Designing a minibinder against a Halopiger DUF7344 domain-containing protein

The target is a DUF7344 domain-containing protein from Halopiger, with this sequence: MSPDDHLFRALSHPYRRHAIAALASTNSMTLRDVSNTVVSRTYGAPLTDVPSDAVTDVYLSLVHVHVPLLEDAGLLEYDPHRERIEAVDLEGAMRLLSVVADDRSPVGSAR

The starting minibinder, which is the first template: MRRLLSALRLARTRATDRREERRGRSIERSVAKAGGDRAEIERIYRAVSRALEPDEREWVRIVFSALFAAL

A model of the two together, with the target as the first chain:
Amino acid sequence: MSPDDHLFRALSHPYRRHAIAALASTNSMTLRDVSNTVVSRTYGAPLTDVPSDAVTDVYLSLVHVHVPLLEDAGLLEYDPHRERIEAVDLEGAMRLLSVVADDRSPVGSAR
Amino acid sequence: MRRLLSALRLARTRATDRREERRGRSIERSVAKAGGDRAEIERIYRAVSRALEPDEREWVRIVFSALFAAL
Repeated sequence: MSPDDHLFRALSHPYRRHAIAALASTNSMTLRDVSNTVVSRTYGAPLTDVPSDAVTDVYLSLVHVHVPLLEDAGLLEYDPHRERIEAVDLEGAMRLLSVVADDRSPVGSAR
Repeated sequence: MRRLLSALRLARTRATDRREERRGRSIERSVAKAGGDRAEIERIYRAVSRALEPDEREWVRIVFSALFAAL
């Protein structure tokens, strides 16, 4: 599987995209901080307005599915003892995120 | 403890790639924190299953079936 396939898979889920964007800004975060950021971005609401079961579901999916997938892709490292996530070389992932998110308005550009 | 360890060993023999192996280790840590709390283990199962692609769920079903049998 090519390196680009790893990046495309890594970015195919909104929780993973939100997590990567958060880590690109704040190189090192606790798992809880990443999870809370993902919740807020996913629900478009302050954490206190999101049902506790939904917050728990995001956390469990991150720790058991998304973080291991991102770690296997070489995008982050997770220390389960400190419960901290460290960003690892997110430049390629962020470049892909900007391409996917940018509708590339052809009218808006002048030479 | 030995029954739980046996269930986790079974899961490792069924892992087909490194992602399943990493996921298995992560689940082991959370199940250990939950102790014997079935409701917490069921919550983990539902969250993991929901987050996975359909073709990834068979491995998780097998692992958690073994874990529930060991409780």

All structures and shifts in binding described here are a computer model's predictions, not experimental observations.

1. R22Y/E56T is a much poorer predicted binder than the template. In the template, Arg22 on binder helix 2 lies against target Pro68 and Asp72 and forms salt bridges with target Glu71 and Asp72, while Glu56 on binder helix 4 pairs with target Arg9. Tyrosine and threonine are both uncharged, so lost charge pairing is a likely cause. The mutant cannot be placed reliably on the target, and the effects of the two changes cannot be separated.

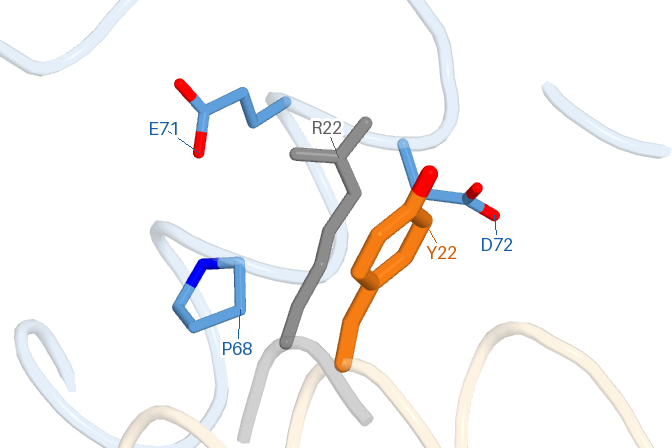
R22Y beside target Pro68, Glu71 and Asp72, with the old side chain in gray, the new one in orange and target residues in blue. Each close-up shows one of several predicted models, with close polar atoms joined by dashes; some don't hold up in repeat predictions, and the text doesn't count them.

2. R23I leaves predicted affinity about the same. Arg23, on binder helix 2, only grazes target His64, Val65 and Pro68, whereas the nonpolar isoleucine settles against them. Meanwhile binder Ile27 loses its contact with target His64, and binder Ile44 with target Leu60. The gains and losses may simply cancel, and the template stays as it is.

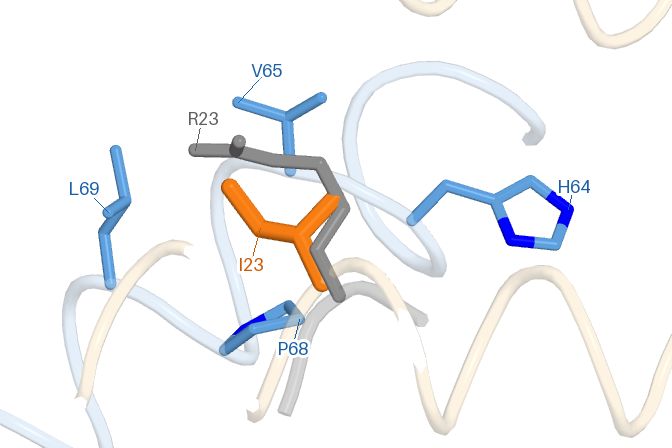
R23I with target His64, Val65, Pro68 and Leu69.

3. With R19S/V48L, computed binding goes down. Arg19 on binder helix 2 rests against target Arg9, Leu69 and Asp72, and Val48 on binder helix 3 against target His64 and Val65. Serine removes a positive charge close to that of target Arg9, but is probably too short to keep the packing, and leucine may crowd the space valine fills. The mutant has no dependable bound structure, and either change could be responsible.

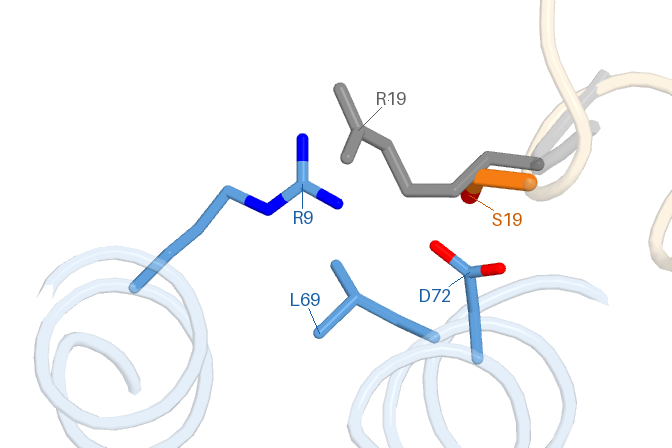
R19S with target Arg9, Leu69 and Asp72.

4. I44F is expected to hurt badly. Ile44 on binder helix 3 makes a hydrophobic contact with target Leu60, and with phenylalanine there the model finds no convincing way to dock the binder. Both side chains are nonpolar, so the trouble is presumably size and shape: a rigid aromatic ring may not fit where isoleucine does.

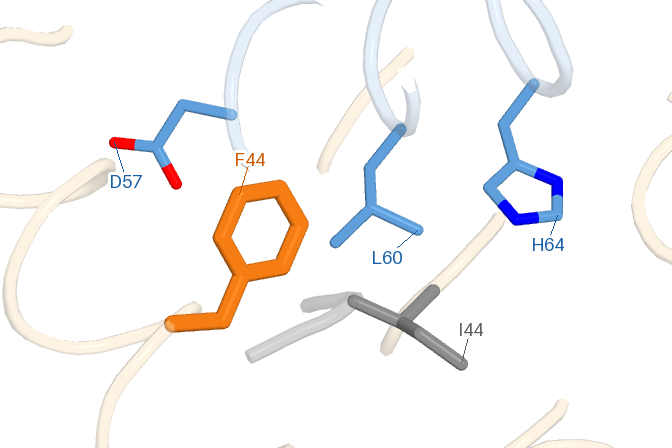
I44F laid onto the template's pose, with target Asp57, Leu60 and His64.

5. A47V/D55E is a much better predicted binder. Ala47 on binder helix 3 touches only target Leu60, while valine reaches target Asp57, Leu60 and Ser61. Binder Arg43 also gains a salt bridge to target Asp57. Binder Arg22 stops packing against target Asp72, binder Val48 leaves target Val65, and binder Ser26 loses its hydrogen bond to the backbone of target Val63. Position 55, on binder helix 4, has no lasting target contact with either side chain. Valine filling spare room is therefore the more plausible explanation, although neither change is tested alone. Both go into the new template.

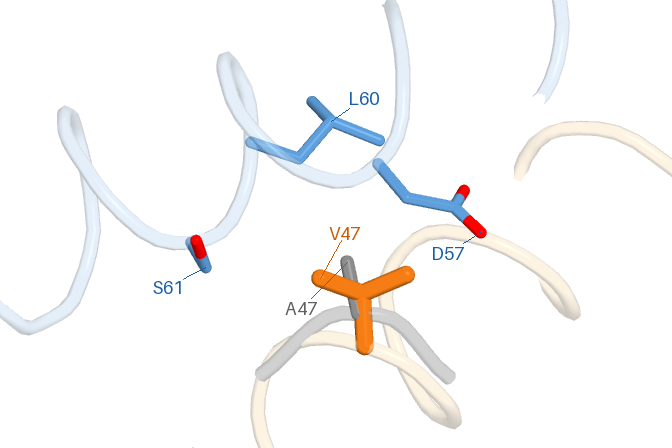
A47V with target Asp57, Leu60 and Ser61.

6. With I27T, the modelled interface deteriorates sharply. Ile27 on binder helix 2 leans on target His64 in the template, and the mutant has no trustworthy placement. Threonine keeps the branched shape but is shorter and carries a hydroxyl, which suggests that this position needs nonpolar bulk.

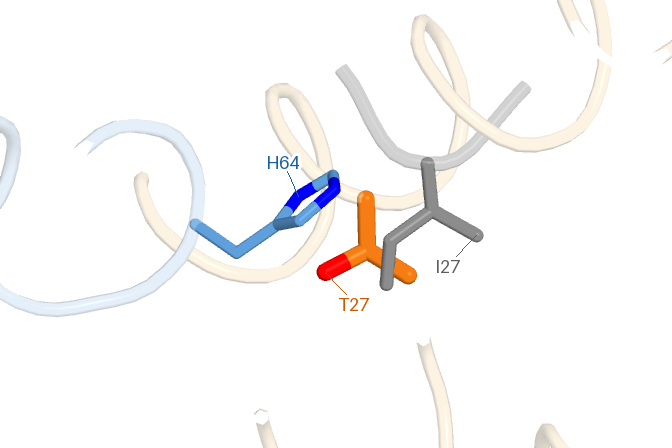
I27T with target His64.

7. R22K makes no real difference to computed binding. Binder Arg22 bridges to target Glu71 and Asp72, and lysine keeps only the Glu71 pairing. Elsewhere, binder Arg46 picks up a salt bridge with target Asp57, which may compensate. Either positive side chain seems acceptable opposite this acidic patch, and the template keeps arginine.

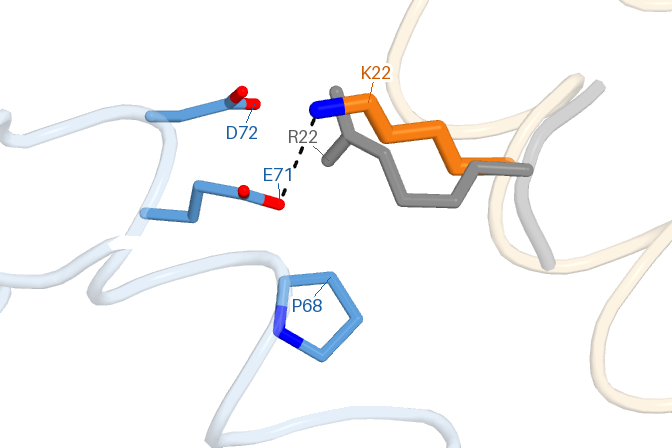
R22K with target Pro68, Glu71 and Asp72.

8. R23I, now on the template carrying A47V/D55E, gives much lower predicted affinity. Here binder Arg23 donates a hydrogen bond to the backbone of target His64. Isoleucine sits against target His64 and Pro68, but its side chain cannot make that bond. Binder Arg19 also loses a salt bridge to target Asp72, and binder Ile27 its contact with target His64. New contacts from binder Arg19, Arg22 and Ser26 to target Leu69, Glu71 and Val63, respectively, do not make up for this. The same change is neutral in mutant 2, probably because the arginine there has no such hydrogen bond to lose.

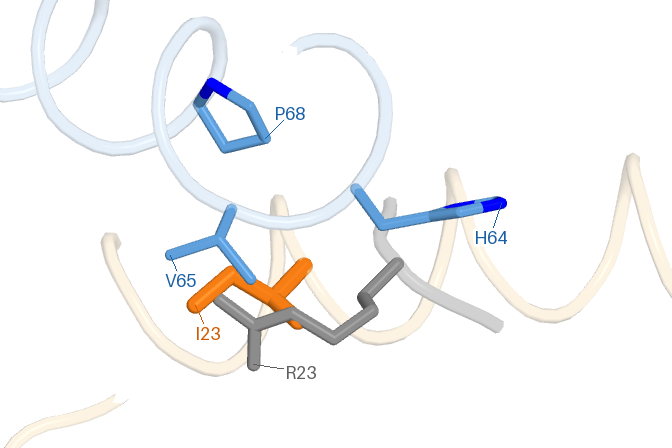
R23I with target His64, Val65 and Pro68.

9. I27S sends computed binding far down. Serine is small and polar, a poor substitute for binder Ile27 against target His64, and no reliable complex emerges. Together with the threonine result, this points to a need for a sizeable hydrophobic side chain, whether to touch the target or to support the binder's own fold.

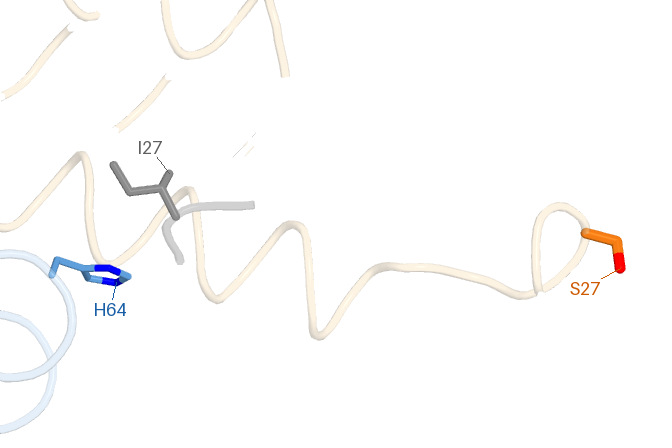
I27S laid onto the template's pose, with target His64.

10. R18P is expected to help. Position 18, on binder helix 2, makes no persistent contact with the target as arginine or as proline, so the contacts do not explain the result. Proline restricts the backbone, and the swap removes a charge from an arginine-rich stretch, but either explanation is a guess. R18P joins the template.

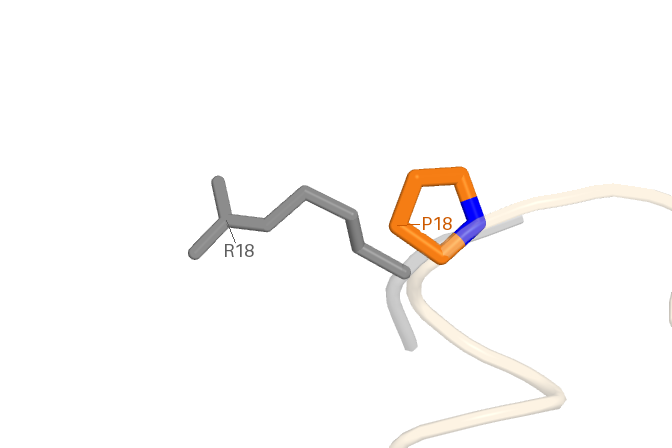
R18P, with no target residue near enough to be drawn.

11. R23I on the template that includes Pro18 is a far poorer predicted binder. Binder Arg23 again trades its hydrogen bond to the backbone of target His64 for isoleucine packing against target His64 and Pro68. Binder Arg19 gains contact with target Leu69, and binder Arg22 with target Glu71 and Asp72. As in mutant 8, the extra packing appears to be worth less than the hydrogen bond.

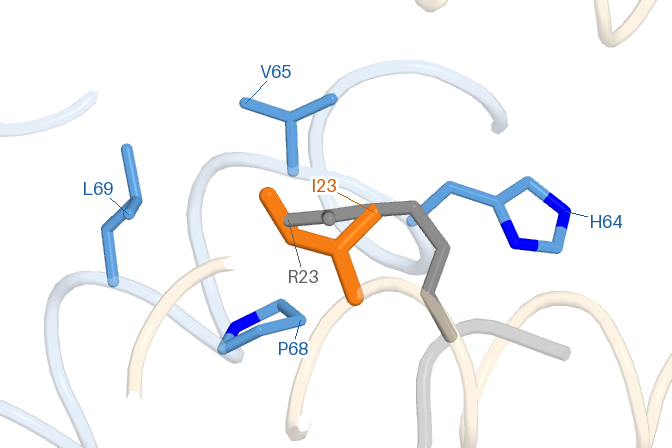
R23I with target His64, Val65, Pro68 and Leu69.

12. Predicted affinity is much lower for S26A/I44F. In the template, Ser26 on binder helix 2 hydrogen-bonds to target His64, and binder Ile44 touches target Leu60. The mutant's position on the target is uncertain. Alanine lacks the hydroxyl needed for the bond, but I44F alone is already very damaging in mutant 4, so the cost of S26A itself remains unknown.

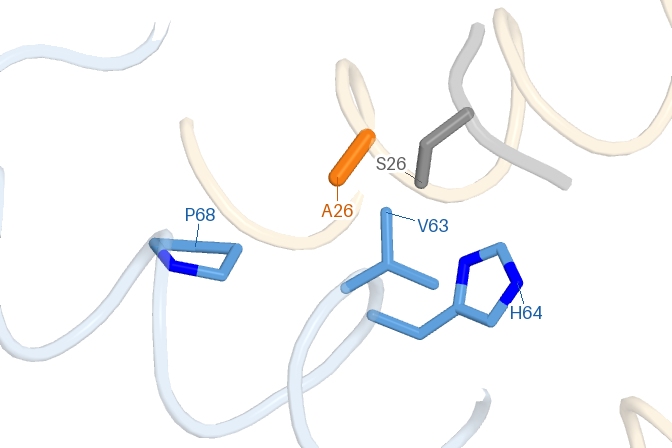
S26A with target Val63, His64 and Pro68.

13. With W59Y, computed binding goes up. Neither tryptophan nor tyrosine at this position on binder helix 4 stays in touch with the target, and the only shift at the interface is that binder Ile27 no longer lies against target His64. That does not account for the gain. The smaller, more polar ring might suit the binder's own structure. W59Y is carried forward.

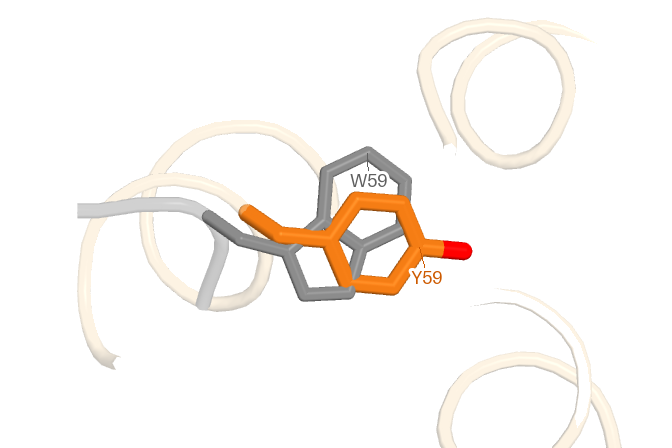
W59Y, with no target residue near enough to be drawn.

14. R50Q is about as good a predicted binder as the template. Arg50 on binder helix 3 pairs with target Asp57 in the starting design, but by now it has no stable target contact, and glutamine makes none either. Binder Arg46 gains a salt bridge to target Asp57 without evident benefit. The change is not kept.

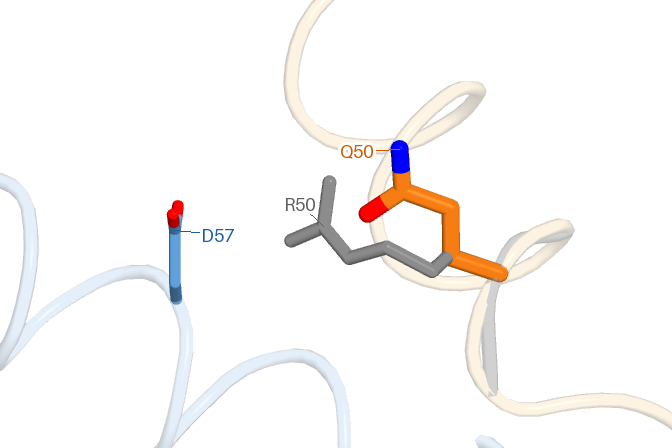
R50Q with target Asp57.

15. Predicted affinity is essentially unchanged with R50I. Like the arginine it replaces, binder Ile50 does not engage the target. Charged, polar and hydrophobic side chains all fare alike here, so the position seems permissive in this template, which retains Arg50.

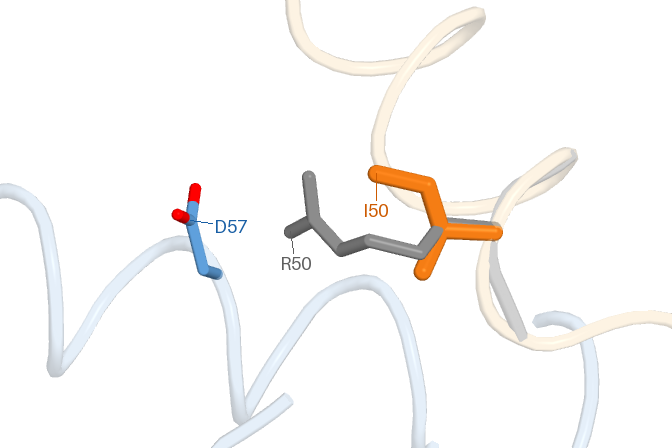
R50I with target Asp57.

16. The modelled interface deteriorates with R29L/R50Y. Arg29 on binder helix 2 reaches Pro80 in a target loop, and the shorter leucine loses that contact. Binder Tyr50 stays out of regular contact with the target, while binder Ile27 returns to target His64. Given the tolerance at position 50, R29L is the likelier cause, though tyrosine is never tested there alone.

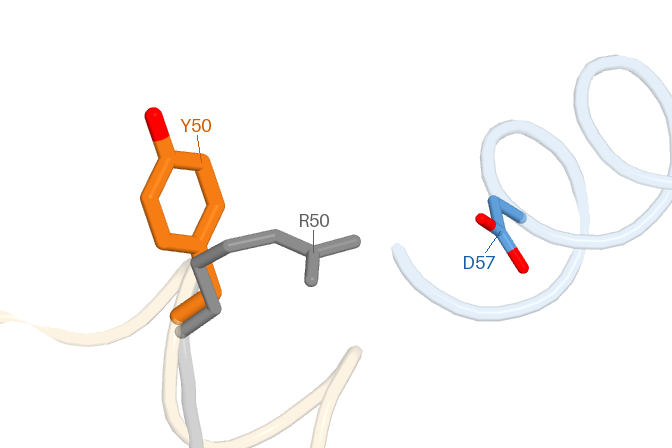
R50Y with target Asp57.

17. R19F is expected to hurt a great deal. Binder Arg19 both lies against target Asp72 and forms a salt bridge with it, and phenylalanine keeps the contact without the charge pairing. Its neighbours suffer too: binder Arg22 loses target Pro68 and its bridge to target Glu71, and binder Arg23 loses its bond to the backbone of target His64. New packing of binder Arg22 against target Asp72, and of binder Arg43 against target Thr56, does not offset this. Arg19 may help hold this stretch of helix in register.

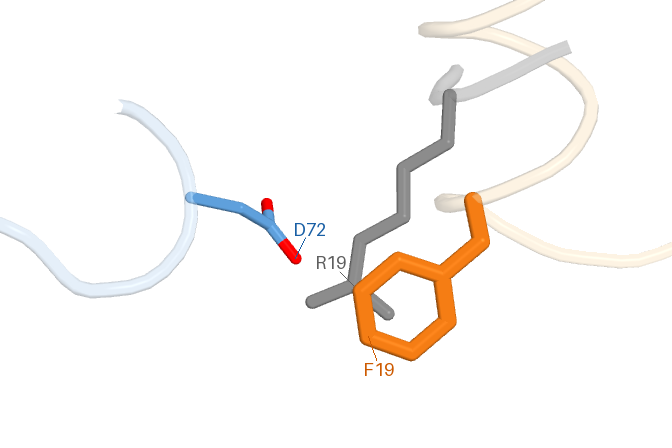
R19F with target Asp72.

The best design overall is mutant 13, which carries R18P/A47V/D55E/W59Y. It is a far better predicted binder than the starting design, and its interface is modelled with confidence.

Its sequence: MRRLLSALRLARTRATDPREERRGRSIERSVAKAGGDRAEIERIYRVVSRALEPEEREYVRIVFSALFAAL

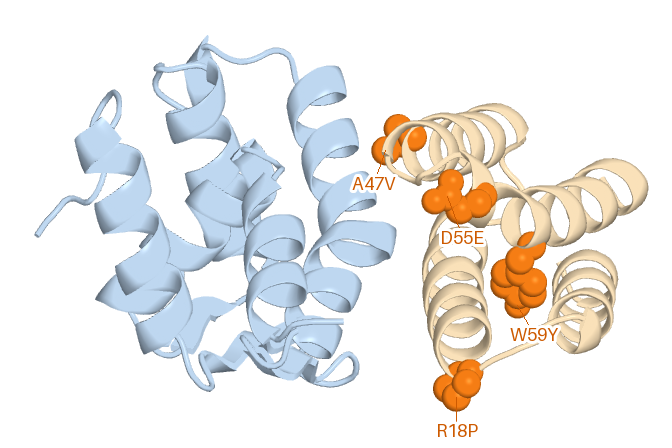
The final complex, with the target in pale blue, the binder in pale orange and the side chains that differ from the start as orange spheres.

The predictions favor a binder that covers the target's helical patch of Leu60, His64 and Val65 with compact hydrophobic side chains and meets the surrounding acidic residues with positive charge. Binder Ile44, Val47, Val48, Ala51 and Leu52 supply the hydrophobic part. Valine appears to suit position 47 better than alanine, with the caveat that it arrives together with D55E. Around that patch, binder Arg19 pairs with target Asp72, Arg22 with target Glu71 and Asp72, Lys33 with target Glu83, and Arg43 with target Asp53 and Asp57. Lysine also serves at position 22.

Target His64 is the focus of hydrogen bonding, with binder Ser26 and Ser30 as partners and binder Arg23 reaching its backbone. Neither serine is tested alone. A long side chain at binder position 29 seems useful for reaching target Pro80, while position 50 tolerates variety. Binder Pro18 and Tyr59 are favored for reasons the contacts do not reveal.

The predictions disfavor phenylalanine at binder positions 19 and 44, and isoleucine at 23 once the arginine there makes its hydrogen bond. They also disfavor removing the charges at 22 and 56 together. Small polar residues at 27 are best avoided as well, possibly for the sake of the binder's fold, since the best design keeps Ile27 without a steady contact to the target.